The target was secondary thiamine-phosphate synthase enzyme from Methanosarcinales.

Target sequence (possibly a single domain): MMAVSTHYLSFSTGGNADIIDITDDVSDALSKSGLSGGTATIFAPGATGAVTTIEYESGLISDLKDMLERIAPQNIEYAHNLKWGDGNGHSHVRAALLGPSLSVPFSGGRMQLGTWQQIIFIDLDNRPRDRKLIVQIVGE

Starting nanobody sequence (numbered sequentially, as is the target): QVQLQESGGGLVQAGGSLRLSCAASGNTDGIDTMGWYRQAPGKEREFVAGINSGVAVYADSVKGRFTISRDNAKNTVYLQMNSLKPEDTAVYYCAADLVDDDPLYWGQGTQVTVSS

Predicted structure:
């Protein structure tokens, strides 16, 4: 009785903590699955993207970017940069701290998100990227 | 599996212009972003400009002076460098990302020298 329904979200991102509300895209994938209850996993393949939730409003977007700069600033030495020369050591560390995936329960065909809680993808790379996220839904 | 070939480097006086080209060959179907990095002597290689299917992004030090463009039919990226400064002197490397692949693919580099 359990089914697996796999969907993909594709979009372009601008790097440098580009923060994208993907809540509606995930909700659309859930609707297309035809499942009424279970768990939706959102996973960002690659080492410089992250998935989490936030209240998606301009103040908190600014605060999140400021926090990332305080914790893993761009303008310090990273061993990654010395080895690979791509200048994005901060991007990898930030992505590892935030994590590449999120699991969201759903019931009654709807995700169990709070009223002020949006699912976001964060492009932490120092360059623009084309991203392809996986939304895998397991349920009945 | 992807090879990158740069061209267009050279010597130019300050205030001048150069246009760099980079052609990708091999298995190009998965190319995400193409772009340019540069490395001056004694410095780390730094991002200059990148372009994916919908967005172009520039380092602050080159905004307004450099323009990146891409010809998808030729799998070629260009860097138009205007108002060049001695500080732009570096080896310029073409780079490509593949979708869902973390390591960049690099060209051999082309020298740009800006004399005062």
């Amino acid at each position: 009785m359990m089914a697996v329904s796999t969907h993909y979200l594709s979009f372009s991102t601008g790097g440098n903590a580009d923060i994208i509300d993907i809540t509606d895209d995930v909700s659309d994938a859930l609707s297309k699955s035809g499942l009424s209850g279970g768990t939706a996993t959102i996973f960002a393949p690659g080492a410089t993207g992250a998935v989490t939730t936030i209240e998606y409003e301009s103040g908190l977007i600014s605060d999140l970017k400021d926090m990332l700069e305080r914790i893993a600033p761009q303008n310090i030495e990273y061993a990654h940069n010395l080895k690979w020369g791509d200048g994005n050591g901060h991007s990898h560390v930030r992505a590892a701290l935030l994590g590449p995936s999120l699991s969201v329960p759903f019931s009654g065909g709807r995700m169990q998100l709070g009223t002020w809680q949006q699912i976001i993808f964060i492009d932490l790379d120092n360059r623009p990227r084309d991203r392809k996220l996986i939304v895998q839904i397991v349920g009945e | 599996q992807v090879q990158l070939q740069e061209s267009g480097g050279g010597l130019v006086q300050a205030g001048g212009s150069l246009r760099l080209s980079c052609a990708a060959s091999g298995n190009t179907d998965g190319i995400d972003t193409m772009g340019w990095y540069r490395q001056a002597p004694g410095k780390e290689r730094e991002f200059v400009a990148g372009i994916n299917s919908g967005v172009a992004v520039y380092a602050d030090s080159v905004k307004g002076r450099f323009t990146i463009s891409r010809d998808n039919a030729k799998n070629t990226v260009y860097l138009q460098m205007n108002s060049l400064k001695p500080e732009d002197t570096a080896v310029y490397y073409c780079a490509a990302d593949l979708v869902d692949d973390d390591p960049l693919y690099w060209g051999q580099g082309t020298q740009v020298t800006v004399s005062s």

All structures and binding effects described here were computed, not measured.

## Design 1: I51L/D97T

I51L/D97T made predicted binding much weaker than for the starting sequence. In the binder's CDR3, D97 had formed salt bridges with target R127 and R129, whereas threonine only hydrogen-bonded to R127. Binder framework residues Y37 and F47 also lost contact with R127. CDR2 position 51 grazed target P128 with either side chain, so the lost charge pairing was the likelier cause.

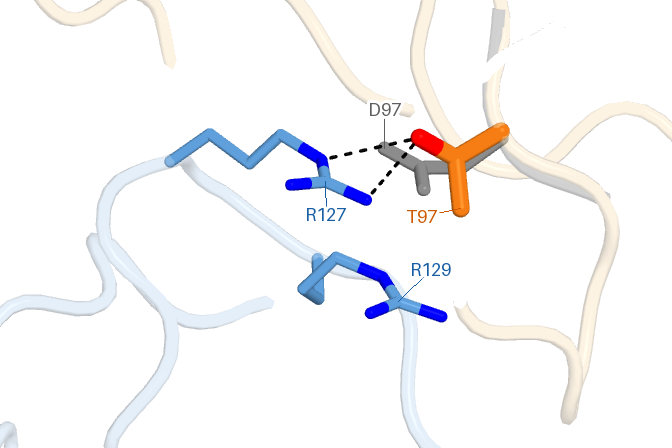
D97T near target R127 and R129, with the old side chain in gray, the new one in orange and target residues in blue. Only one of the repeated predictions is pictured each time, with dashes for its possible hydrogen bonds; the description keeps to bonds found in a majority of the models.

## Design 2: N52D/V55L

The CDR2 pair N52D/V55L was predicted to bind far worse, and the complex could not be modelled with confidence. Binder N52 had hydrogen-bonded to the backbone of target T13 and R129, while V55 rested on target P128. Aspartate lacks asparagine's amide donor and may have been repelled by target D130, though the larger leucine could also have contributed.

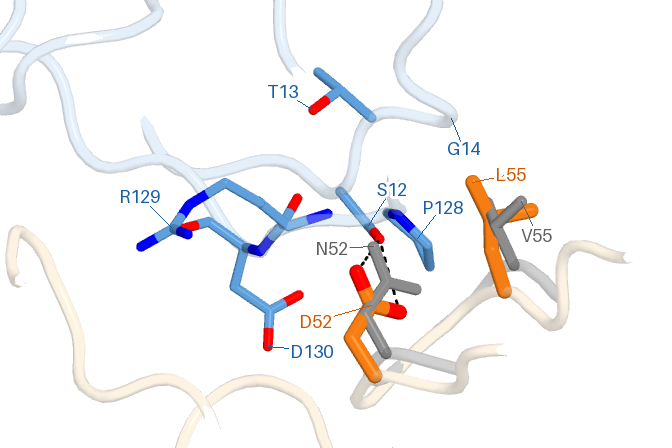
N52D and V55L with target S12, T13, G14 and P128 to D130.

## Design 3: N52I/D100K

With N52I/D100K, predicted binding was much weaker, and no reliable pose emerged. Isoleucine's branched side chain could not have made the backbone hydrogen bonds of binder N52, and may have fitted poorly. The lysine reversed a CDR3 charge that had only brushed target P45. The two effects could not be separated.

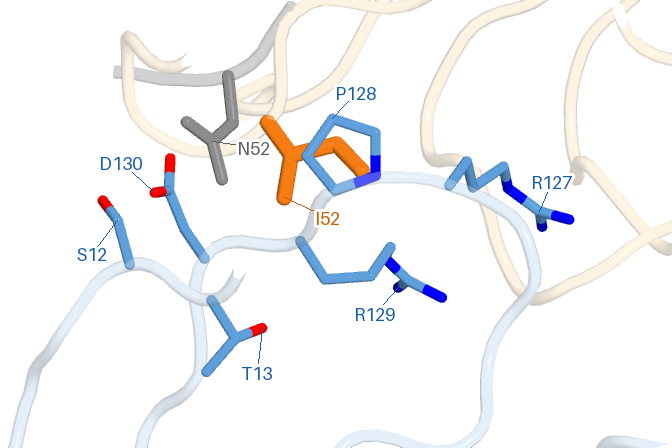
N52I laid onto the parent's pose, beside target S12, T13 and R127 to D130.

## Design 4: V57T/P103R

V57T/P103R was predicted to bind better and became the parent sequence. In CDR2, V57 had packed against target G14 and P128. Threonine, similar in shape but bearing a hydroxyl, kept the P128 contact and hydrogen-bonded to the G14 backbone. In CDR3, R103 reached target W84, where proline had made no lasting contact. Binder V55 also picked up target T13, although Y37 lost its hydrogen bond to target R127. Either mutation could have supplied the gain.

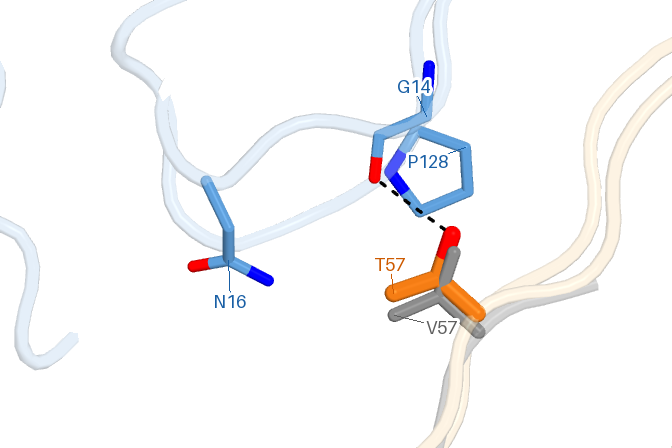
V57T beside target G14, N16 and P128.

## Design 5: S53R/D102S

Predicted binding was far weaker for S53R/D102S than for the new parent. CDR2 residue S53 had hydrogen-bonded to target S12 and D130, and arginine traded these bonds for a salt bridge and packing with D130. In CDR3, S102 kept the aspartate's hydrogen bond to the target A47 backbone but no longer packed on G46 and A47. Binder L98 and D101 gained backbone hydrogen bonds to target R129, which evidently did not compensate.

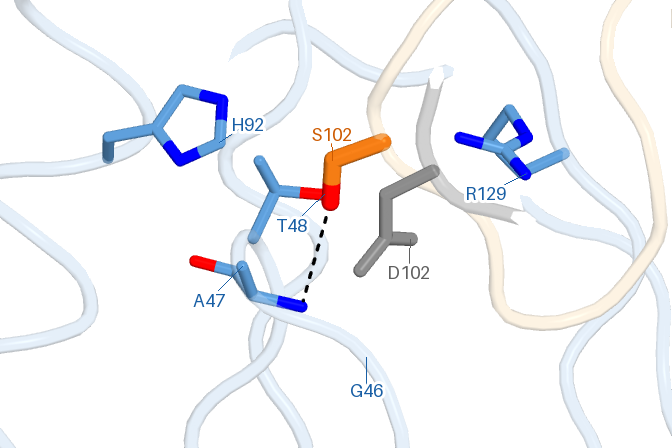
D102S with target G46, A47, T48, H92 and R129.

## Design 6: S53R/V55S

S53R/V55S was predicted to bind worse than the parent. Binder R53 again paired with target D130 at the expense of the S12 hydrogen bond. Binder V55 had lain against target S12, T13 and P128, whereas the smaller serine only skimmed that surface. The drop was milder than in design 5, which shared S53R, suggesting that D102S was more costly than V55S.

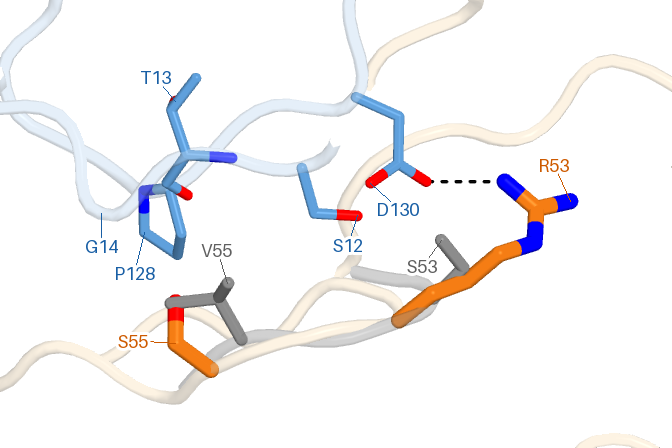
V55S and S53R with target S12, T13, G14, P128 and D130.

## Design 7: D97E/D102Y

The CDR3 mutations D97E/D102Y gave much weaker predicted binding and left the binder's placement uncertain. Glutamate kept the charge at position 97, but its extra length may have misaligned the salt bridges with target R127 and R129. Tyrosine put a large, neutral ring where D102 had sat close against the target's G46–A47 loop. Either could have been responsible.

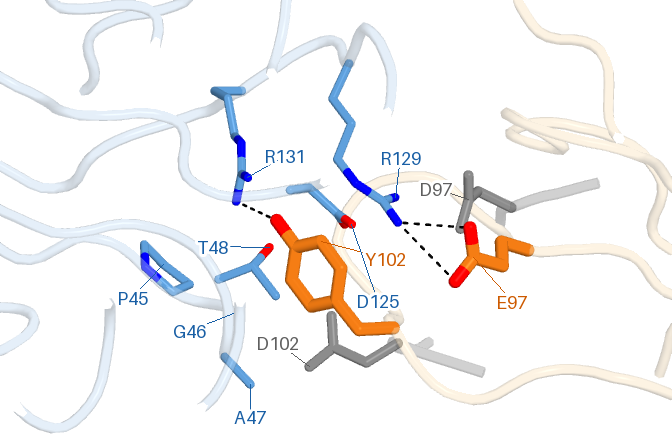
D102Y and D97E with target P45 to T48, D125, R129 and R131.

## Design 8: N52A/S53T

N52A/S53T left predicted binding essentially unchanged, and the parent was kept. Binder A52 still packed on target P128 and R129, without asparagine's hydrogen bond to the R129 backbone. T53 retained a hydroxyl and was hydrogen-bonded to target D130 and, through the backbone, to S12. Elsewhere, binder F47 gained contact with target P128 while V55 lost it. The N52 amide therefore seemed dispensable, at least alongside T53.

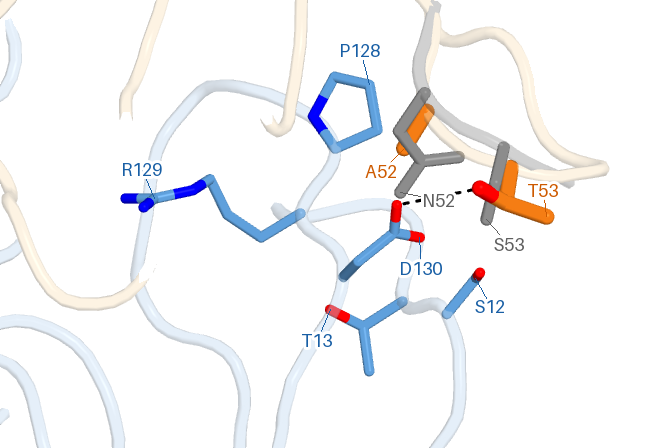
N52A and S53T with target S12, T13 and P128 to D130.

## Design 9: S53F/D102H

S53F/D102H was predicted to bind much worse, with no dependable model of the complex. Phenylalanine removed the hydroxyl that binder S53 had offered to target S12 and D130, and histidine replaced the carboxylate beside target G46 and A47. Both put rings in place of short polar side chains, so crowding and lost hydrogen bonds were plausible causes.

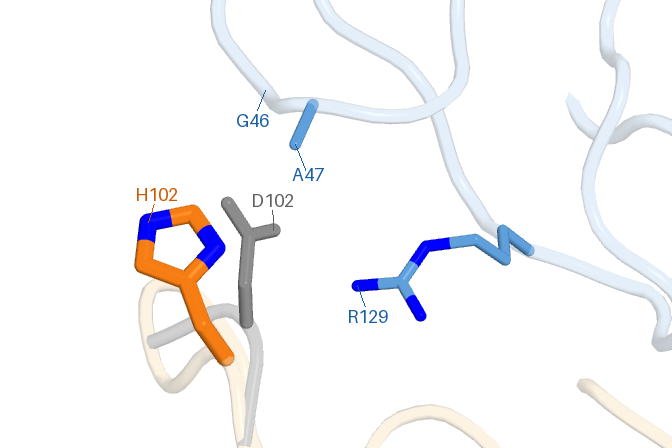
D102H near target G46, A47 and R129.

## Design 10: S53T/D97F

For S53T/D97F, predicted binding was far weaker and the binding mode was unresolved. Because S53T had been tolerated in design 8, D97F was the main suspect. Phenylalanine could not have replaced the salt bridges that binder D97 made with target R127 and R129.

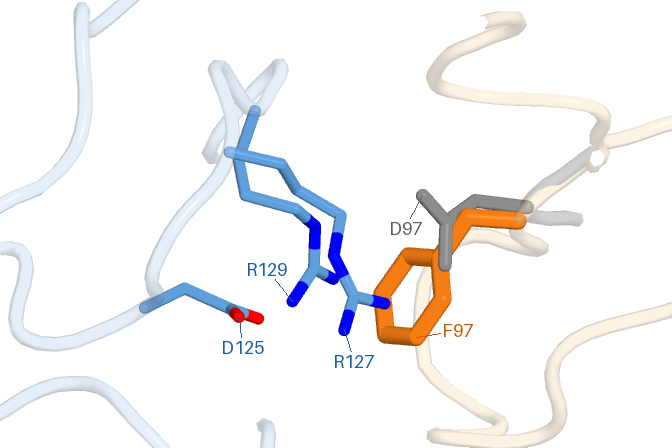
D97F with target D125, R127 and R129.

## Design 11: N52R/D102A

N52R/D102A also gave much weaker predicted binding, without a trustworthy pose. Arginine may have been too long for the site binder N52 occupied against target P128, R129 and D130, and it brought a positive charge near R129. Alanine stripped position 102 of its carboxylate next to target A47. Neither mutation was tested alone.

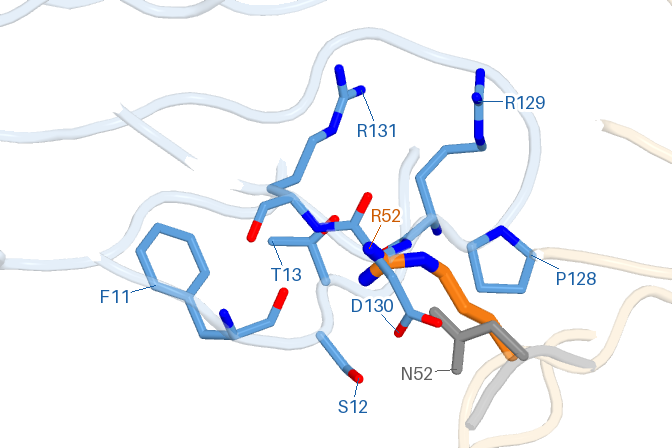
N52R laid onto the parent's pose, near target F11 to T13 and P128 to R131.

## Design 12: D32S/D100N

D32S/D100N gave stronger predicted binding and was carried forward as the parent sequence. CDR1 residue D32 had formed a salt bridge with target R129 but sat close to the like-charged D130. Serine gave up the bridge, kept the hydrogen bond to the D130 backbone and bonded to its side chain too. In CDR3, D100 had made no steady contact, whereas N100 packed on target P45 and K132 and hydrogen-bonded to the K132 backbone.

Binder V99 and D101 also engaged target D130 and R129, respectively, while D97 kept its salt bridges with less packing. Relief of repulsion and a better-seated CDR3 may both have helped.

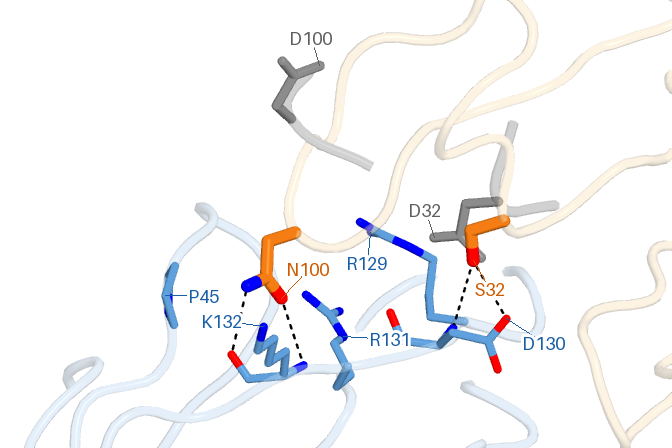
D32S and D100N with target P45 and R129 to K132.

## Design 13: V55S/V99L

Against this parent, V55S/V99L was predicted to bind far worse. Serine lost the packing of binder V55 on target T13 and P128. In CDR3, leucine extended valine's contact with target D130 to R131 and K132. However, CDR1 residues S32 and T33 lost their hydrogen bonds to the backbone of target D130 and P128, respectively, so the larger side chain may have nudged that loop away.

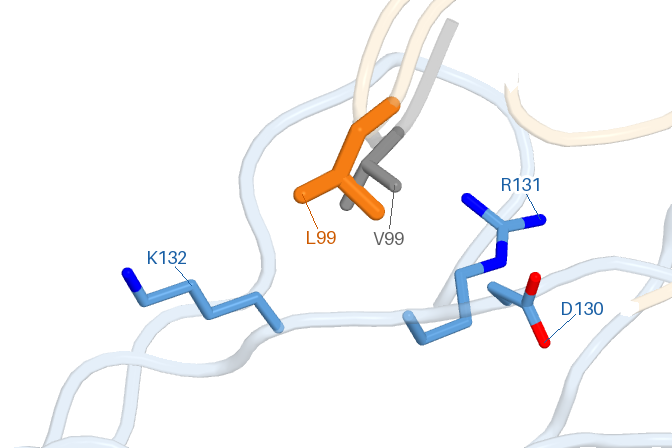
V99L against target D130, R131 and K132.

## Design 14: G50M/L98Q

Predicted binding became much weaker with G50M/L98Q. In CDR2, G50 had scarcely reached target P128, and methionine packed on both R127 and P128. CDR3 position 98 stayed at the fringe of target R129. Meanwhile, binder framework residues Y37 and E44 lost contact with target D86 and L82, respectively. The added bulk may have shifted the framework off the target, although an effect of L98Q on the loop's shape could not be excluded.

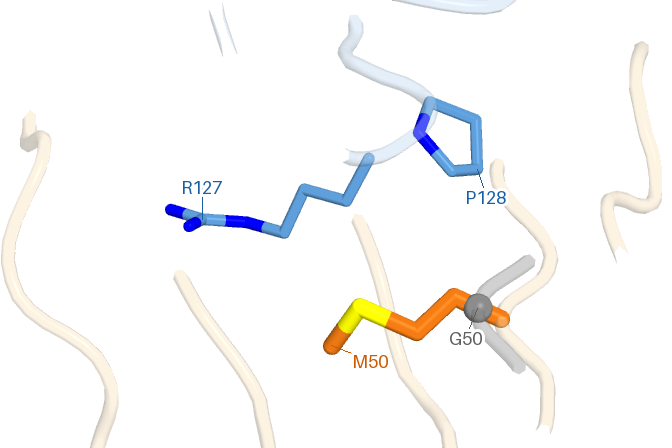
G50M beside target R127 and P128.

## Design 15: T57H/D102T

T57H/D102T was predicted to bind much worse, and the model found no convincing arrangement. In this parent, binder D102 packed on target G46 and A47, hydrogen-bonded to A47 and T48, and formed a salt bridge with R129. Threonine could not have kept that charge pair. Histidine at position 57 also removed the hydroxyl suited to bonding with the target G14 backbone.

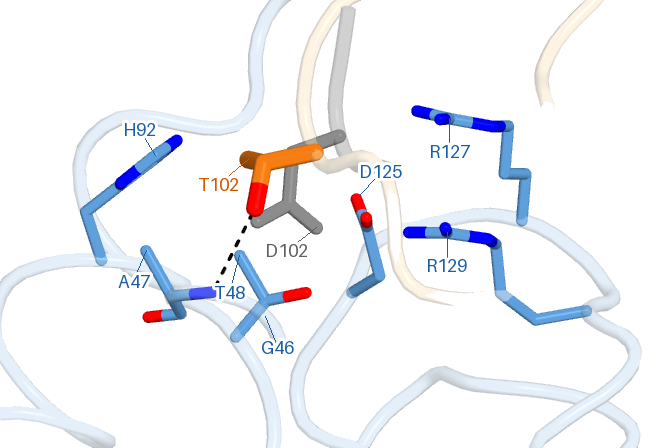
D102T with target G46 to T48, H92, D125, R127 and R129.

## Design 16: S32D/N52S

S32D/N52S gave weaker predicted binding. The restored binder D32 regained its salt bridge with target R129, along with its unfavorable closeness to D130. S52 hydrogen-bonded to target D130 instead of the backbone of T13 and R129. Binder V99 and N100 lost their packing on target D130 and P45, respectively. The result fitted a preference for serine at position 32, but N52S could have contributed.

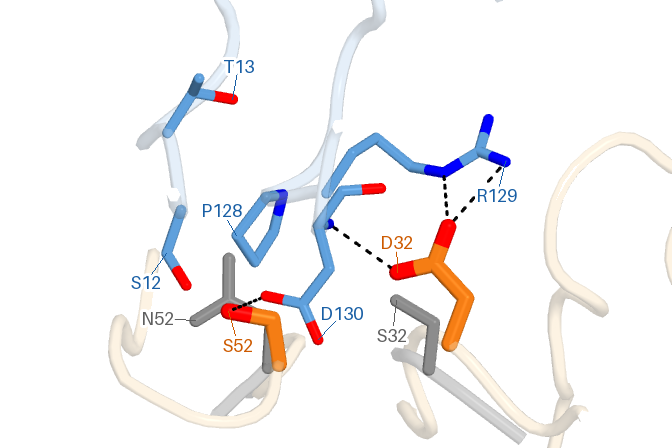
N52S and S32D with target S12, T13 and P128 to D130.

## Design 17: S32T/D97L

S32T/D97L was predicted to bind far worse and could not be placed reliably on the target. Threonine kept a hydroxyl at binder position 32, adding only a methyl group near target D130. Leucine removed the charge that paired D97 with target R127 and R129, making it the more probable cause.

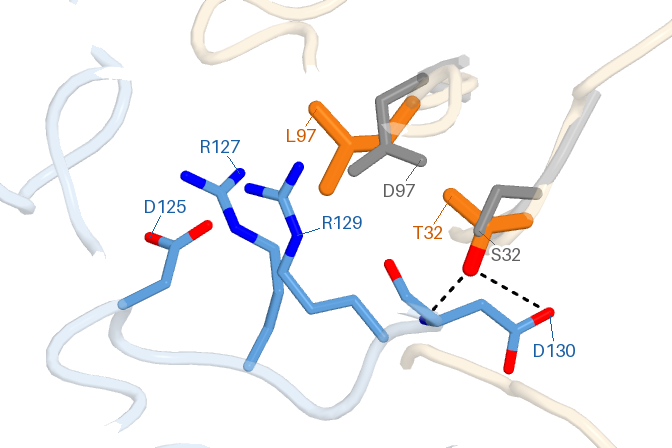
D97L and S32T with target D125, R127, R129 and D130.

## Final design and target preferences

The best sequence was design 12, which carried D32S/V57T/D100N/P103R. It was predicted to bind much better than the starting nanobody, and its interface was modelled with confidence.

Final sequence: QVQLQESGGGLVQAGGSLRLSCAASGNTDGISTMGWYRQAPGKEREFVAGINSGVATYADSVKGRFTISRDNAKNTVYLQMNSLKPEDTAVYYCAADLVNDDRLYWGQGTQVTVSS

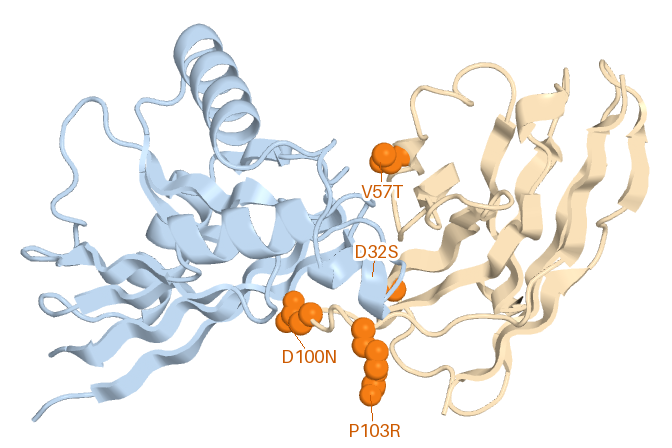
The whole final complex, with the target in pale blue, the binder in pale orange and side chains that differ from the start as orange spheres.

The predictions favored a binder built around target R127 to D130, with aspartates at binder positions 97 and 102 to meet the arginines. Every design that replaced either was predicted to bind much worse, even with glutamate at 97, although each carried a second mutation. Near target D130, small neutral hydrogen-bonding residues were preferred: serine at binder position 32 and serine or threonine at 53, with asparagine or the smaller alanine accepted at 52.

Target P128 was covered by binder T33, F47, V55 and T57, with T57 also bonding to the target G14 backbone. Binder N100 reached target P45 and K132, while framework residues Y37 and W106 rested on target D86. R103 arrived with a predicted gain, but its contact with target W84 was not evident in the final model.

The predictions argued against removing either key aspartate, placing a negative charge beside target D130, or shrinking binder V55 to serine. They also disfavored bulkier side chains at binder positions 50, 52, 53 and 99, where added contacts, when seen, came with losses elsewhere.